Designing a helical minibinder against a bacterial mini-circle protein

A binder for this site on the bacterial mini-circle protein faces a mixed surface. Helices and loops place hydrophobic side chains beside charged ones, while glycines leave stretches of backbone exposed. Covering nonpolar surface is generally favorable, but a polar group that loses its water needs a new partner, so the binder must match both shape and chemistry.

Target sequence: MATDDHRVSRDDAEPAKGGPAGAARWAAYLDWVRADLAATVLALPEERRRTTLVPSGWTPIELLSHVLHMEQRWFVWGFLGDSVDDPWGDWTVDEPWDEAADGRWVVADDVTAEQLVERLERIGERTRGVLRGFPLDATAAPGGRFADDPPTLEWICFHVLAEYARHAGHLDIAVELGDVRSA

Starting design, a minibinder of 69 residues: SDLSEEEKEEAIEFLEEVKEVLHEALEKVHEALKSASGGDAKKLKKIKKGIMNAIMRAVYKINELEEEL

The two are predicted to dock like this:
Amino acid sequence: MATDDHRVSRDDAEPAKGGPAGAARWAAYLDWVRADLAATVLALPEERRRTTLVPSGWTPIELLSHVLHMEQRWFVWGFLGDSVDDPWGDWTVDEPWDEAADGRWVVADDVTAEQLVERLERIGERTRGVLRGFPLDATAAPGGRFADDPPTLEWICFHVLAEYARHAGHLDIAVELGDVRSA
Amino acid sequence: SDLSEEEKEEAIEFLEEVKEVLHEALEKVHEALKSASGGDAKKLKKIKKGIMNAIMRAVYKINELEEEL
């Protein structure tokens, strides 16, 4: 039920096929996938936002926190080279790329999905600004995440869009499984 | 807002021109970085960051003015 309504709204909100190429299209697509994932989590009843329905163990609110921190790591800490508080705050560990660290996603009990969406929207404003301000072949600034061989803005856009798309697919399946089990 | 729509549009156009000048400076810094090492490279990287900060200030002001139109 929720996935049917979600799928219809998703198609209506996709950026136009005839829209401009380049940074403007990137900004529109990132805005779309960000908003779509956030709306999917917010459409869940409160209890389901914190319930794991997939073997990997994450919950929808943890996924929301993860994409928020992920976008911030790539565009703010990464491309702009700006300091960010707790850049791996979506994880239980500081070095989640290290398999020996055995990290998982986490959200504090008193943090709401609405608060995370508000933060995500502010990060989205930063991403939009970057895509307004720089050509796609611009490389990331120093001072943040990247020291040597900084990525281009377009590389970052491809990575972030791919990650949003993969997570949106995982979330759709988790919602569907939750609907079946609750029936 | 205190500015007319025409005044906001003129300010946006000026800020877009400022952005273009900053991008020209950034291109020169990037070119210099190709052959720089050690302390020169560190200075150039700091300049790169400063120019990128200035570009973002212009972008945020343009966005603010556009939302007022």

Every effect described here rests on how a structure prediction model scores the interface, so structures and outcomes alike are computed, not measured. Each trial makes a swap in the best design so far and is compared with that design.

1. Tyr60Lys, in the binder's second helix, is predicted to weaken binding. The tyrosine donates or accepts a hydrogen bond with target Arg126, whereas the lysine finds no lasting partner. Binder Lys49 also loses its contact with target Pro142. A likely reading is that the swap gives up a useful polar interaction and brings a positive charge toward an arginine. The binder keeps Tyr60.

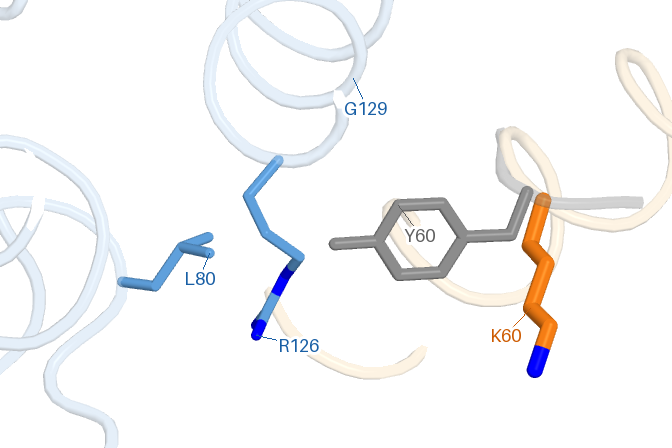
Tyr60Lys beside target Leu80, Arg126 and Gly129, with the old side chain in gray, the new one in orange and the target's residues in blue. Dashes in these pictures mark polar contacts in a single prediction; only those that persist from model to model count as bonds in the text.

2. Met56Val, also in the second helix, is far inferior by the score. The methionine lies against target Leu80, Gly129, Val130 and Phe134, a largely nonpolar patch. With valine, the model cannot place the binder with confidence, so there are no new contacts to interpret. Valine is hydrophobic too, but it is short, branched close to the backbone and less suited to a helix. It probably cannot span the patch as methionine does, and Met56 stays.

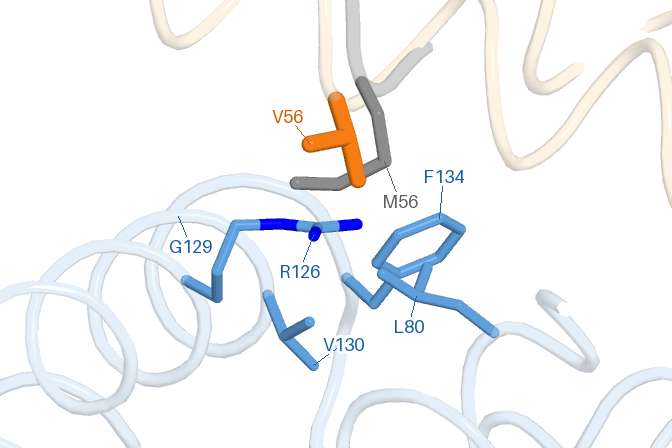
Met56Val with target Leu80, Arg126, Gly129, Val130 and Phe134.

3. Glu16Leu, in the binder's first helix, is expected to enhance affinity. The glutamate forms a salt bridge with target Arg132, while the leucine has no consistent contact with the target, so new packing across the interface does not explain the gain. One clue lies a helical turn away, where the positive charge of binder Lys19 no longer sits close to that of Arg132. Relief of this repulsion may outweigh the lost salt bridge, and leucine's preference for helices could also help. The Leu16 variant becomes the best design so far.

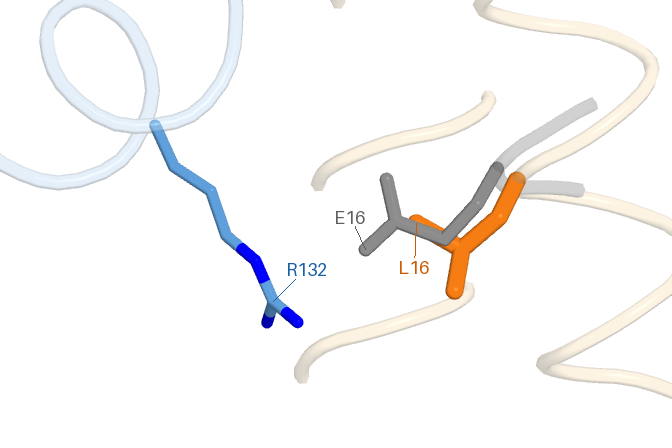
Glu16Leu shown with target Arg132.

4. With Met52Leu in the second helix, the design is much less likely to bind, by the model. The methionine nestles among target Phe79, Phe134 and Ala141, and the leucine variant has no reliable docked arrangement. The two side chains are similar in size and both nonpolar, which points to shape as the issue. An unbranched, flexible chain with a polarizable sulfur may fit against the aromatic rings in a way that a forked one cannot. Met52 is retained.

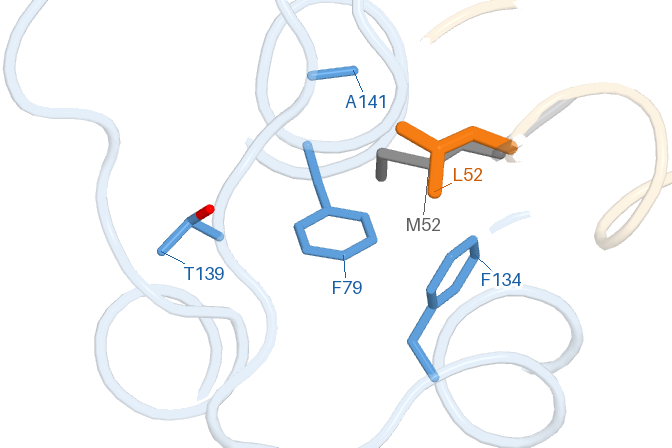
Met52Leu, with the variant laid onto the earlier design's pose, near target Phe79, Phe134, Thr139 and Ala141.

5. Glu66Arg, near the end of the second helix, is predicted to be strongly deleterious. The glutamate pairs with target Arg132 in a salt bridge, and the arginine that replaces it makes no sustained contact. Farther along the interface, binder Lys49 shifts its hydrogen bond from the backbone of target Leu80 to that of Gly81 and stops packing against Gly81. The simplest inference is that reversing the charge removes a valuable attraction. The swap is discarded.

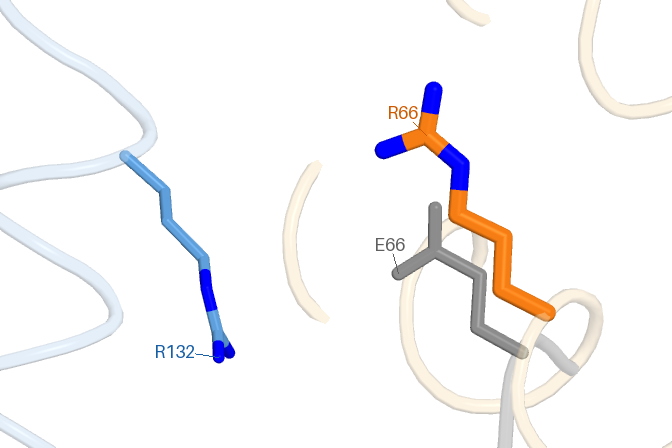
Glu66Arg shown with target Arg132.

6. Lys49Gly, in the second helix, is expected to reduce affinity sharply. This lysine does several jobs on the target: it hydrogen-bonds to the backbone of Leu80, rests against Gly81 and Pro142, and forms a salt bridge with Asp82. Glycine has no side chain and maintains none of these contacts. It also tends to destabilize helices, so this trial alone cannot separate lost contacts from a looser fold. Lys49 remains in place.

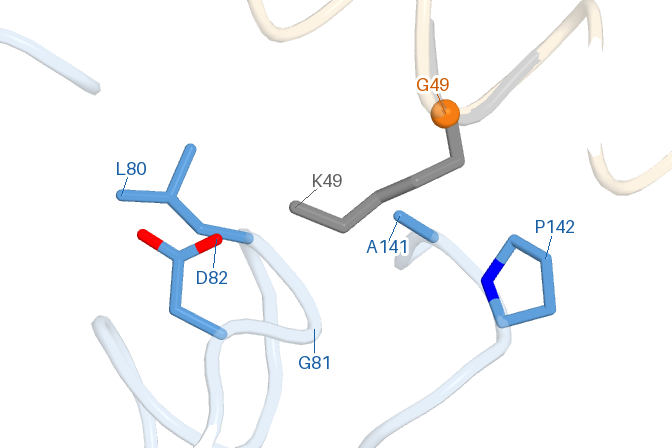
Lys49Gly among target Leu80, Gly81, Asp82, Ala141 and Pro142.

7. By the score, His23Glu in the first helix is far inferior. The histidine hydrogen-bonds to the backbone of target Gly133 and leans on Phe134. With glutamate, the position of the binder becomes uncertain. Histidine offers a flat ring and can donate a hydrogen bond to a backbone carbonyl, while a charged glutamate does neither, which plausibly accounts for the loss. The best design so far keeps His23.

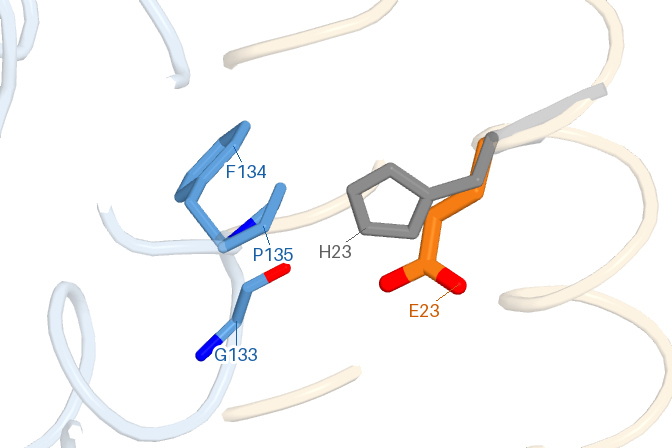
His23Glu, superimposed on the earlier design's pose, with target Gly133, Phe134 and Pro135.

8. Lys49Asp is predicted to weaken binding greatly. The lysine reaches target Leu80, Gly81, Asp82 and Pro142, but the aspartate variant yields no trustworthy model of the complex. Aspartate is much shorter, cannot donate the hydrogen bond to the Leu80 backbone, and would present a negative charge toward Asp82. Any of these differences could contribute, and the lysine is kept.

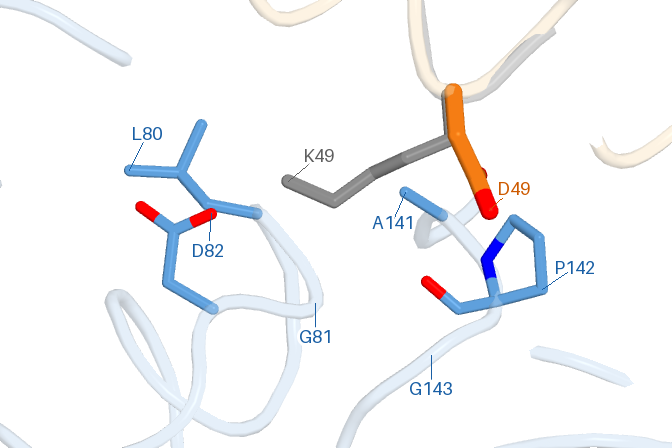
Lys49Asp, overlaid on the earlier design's pose, with target Leu80, Gly81, Asp82, Ala141, Pro142 and Gly143.

9. Met52Asn leaves the design far less likely to bind, by the model. Where methionine covers target Phe79, Phe134 and Ala141, the asparagine variant gives no dependable placement at all. A short polar amide is probably a poor match for this nonpolar surface, where it would shed water for little return. Taken with the leucine result, this suggests that the position needs both hydrophobic character and a suitable shape. Met52 stays.

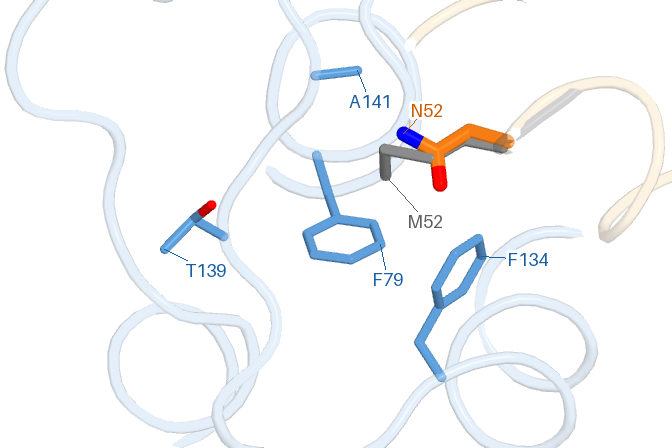
Met52Asn, placed on the earlier design's pose, near target Phe79, Phe134, Thr139 and Ala141.

10. A strongly deleterious effect is predicted for Lys49Thr. The threonine only grazes target Ala141 and Pro142, replacing neither the hydrogen bond to Leu80 nor the salt bridge with Asp82. New packing appears elsewhere, between binder Leu26 and target Phe134 and between binder Lys48 and target Pro142, but it does not compensate. Glycine, aspartate and threonine all lack lysine's reach and positive tip, and all are less favorable in a helix, which may explain their shared outcome. The swap is not carried forward.

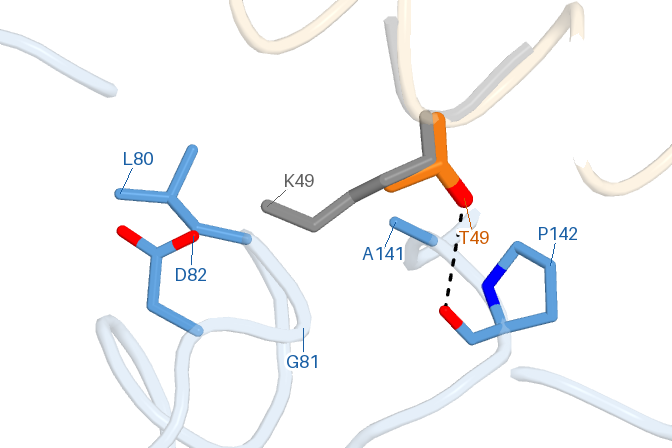
Lys49Thr among target Leu80, Gly81, Asp82, Ala141 and Pro142.

11. Asn63Leu, in the second helix, is predicted to strengthen binding. The asparagine hydrogen-bonds to target Arg132, and the leucine packs against that same residue instead. Binder Lys48 also gains a contact with target Pro142. Although arginine is charged, its hydrocarbon stem and flat end offer surface to a nonpolar neighbor. Covering that surface may be worth more than a hydrogen bond that must compete with water. Leu63 joins Leu16 in the best design so far.

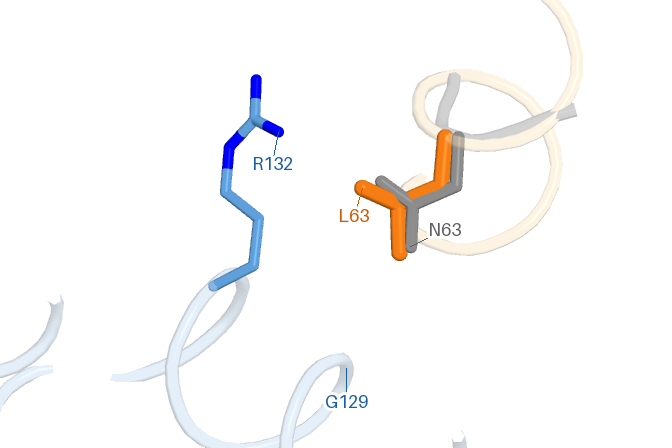
Asn63Leu beside target Gly129 and Arg132.

12. Glu66Arg, now made in the design carrying Leu63, is expected to reduce affinity greatly. The glutamate's salt bridge with target Arg132 gives way to two positive charges near each other. Binder Tyr60 loses its hydrogen bond to target Arg126, and binder Lys48 comes away from target Pro142. Seeing a large penalty with either asparagine or leucine at position 63 supports the inference that charge matters at position 66. Glu66 is retained.

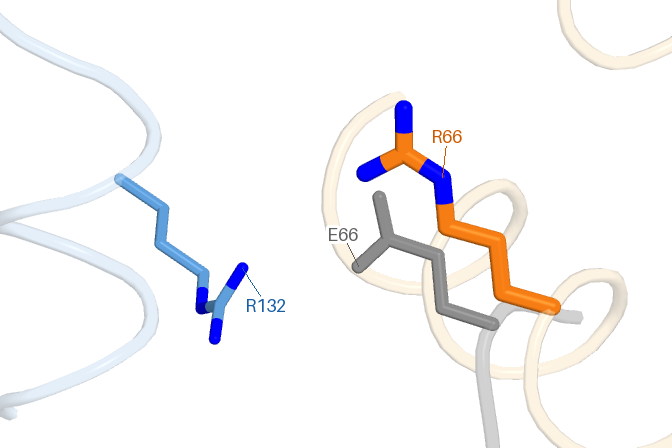
Close-up of Glu66Arg and target Arg132.

13. Glu66Asp is inferior by the score. Both acids form a salt bridge with target Arg132, so the contacts alone do not explain the difference. Aspartate is one methylene shorter and a poorer helix former, and either feature could carry a cost. The penalty is smaller than that for arginine, consistent with charge being the main requirement here and side-chain length a further one. The glutamate stays.

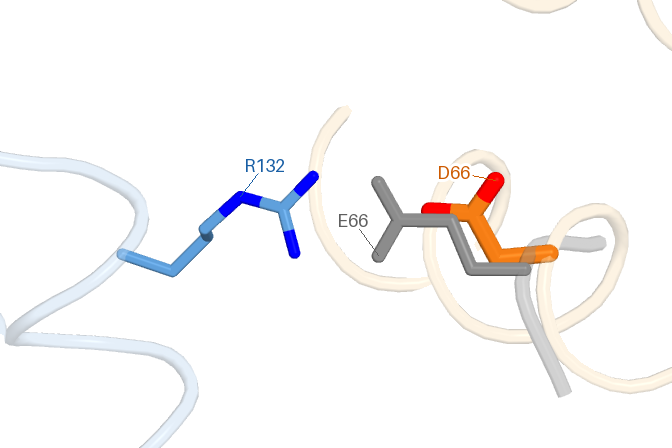
Glu66Asp shown with target Arg132.

14. With Leu63Gln, the design is less likely to bind, by the model. The leucine sits against target Arg132, whereas the glutamine merely brushes Gly129 and Arg132. Both amides tried at this position now rank below leucine, which suggests that nonpolar packing serves better here than a polar side chain. Leu63 is kept.

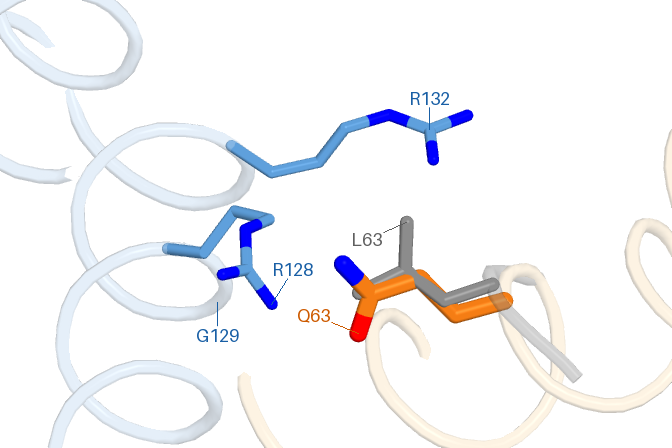
Leu63Gln beside target Gly129 and Arg132.

15. Leu63Tyr is predicted to be deleterious. Like leucine, the tyrosine lies against target Arg132, and it adds packing with Gly129 and a hydrogen bond to the backbone of Arg128. These contacts do not account for the decline. The larger ring may fit awkwardly, or its hydroxyl may lose more in shedding water than the new bond returns. A richer set of contacts need not mean a better predicted interface, and the leucine remains.

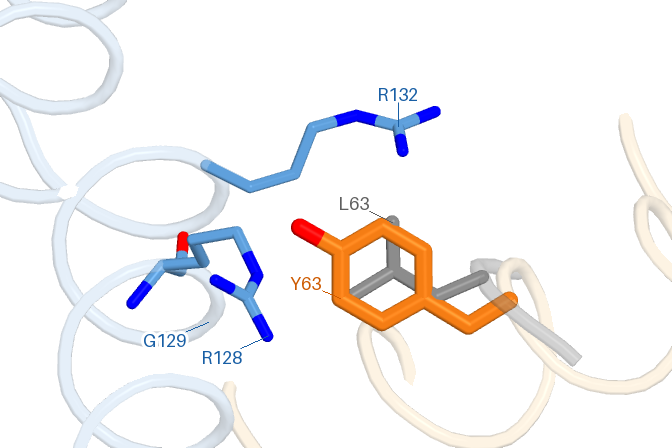
Leu63Tyr with target Arg128, Gly129 and Arg132.

The best design overall is Glu16Leu + Asn63Leu. It is far superior to the starting design by the score, and its interface is predicted with confidence.

Final sequence: SDLSEEEKEEAIEFLLEVKEVLHEALEKVHEALKSASGGDAKKLKKIKKGIMNAIMRAVYKILELEEEL

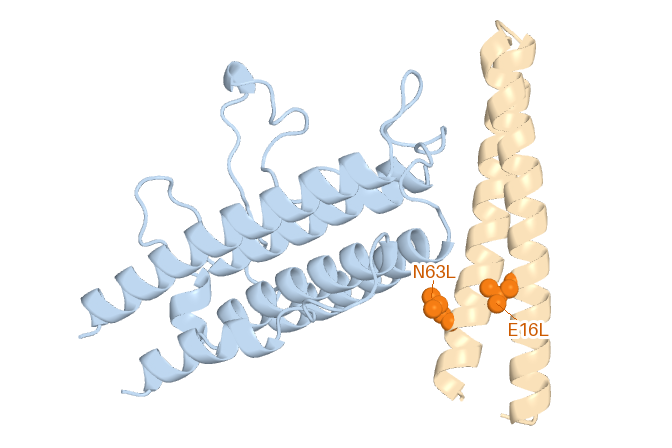
The whole final complex, with the target in pale blue, the binder in pale orange and the side chains changed by Glu16Leu + Asn63Leu as orange spheres.

Against this target, the predictions favor a nonpolar center built from flexible, unbranched side chains. Binder Met52 and Met56 cover the patch around target Phe79, Leu80, Val130 and Phe134, with Ile55 and Val59 packing alongside, although those two are untested. Around the center, the model prefers polar residues that reach specific partners. These are histidine at 23 for target Gly133 and Phe134, lysine at 49 for the Leu80 backbone and Asp82, tyrosine at 60 for Arg126, and an acid at 66 for Arg132, with glutamate ahead of aspartate. In the final model, binder Lys19 also bonds to the backbone of target Arg132, Lys45 meets Pro142 and Asp148, and Lys48 meets Thr139, Ala140 and Pro142, but no swap tests their worth.

The predictions do not reward every polar contact with target Arg132. They favor leucine at binder position 63, where it packs against the arginine, and at position 16, where its benefit appears to be indirect. They argue against branched replacements for either methionine, a polar amide at 52 or 63, a bulky tyrosine at 63, short side chains at 49, negative charge at 23 or 49, and positive charge at 60 or 66.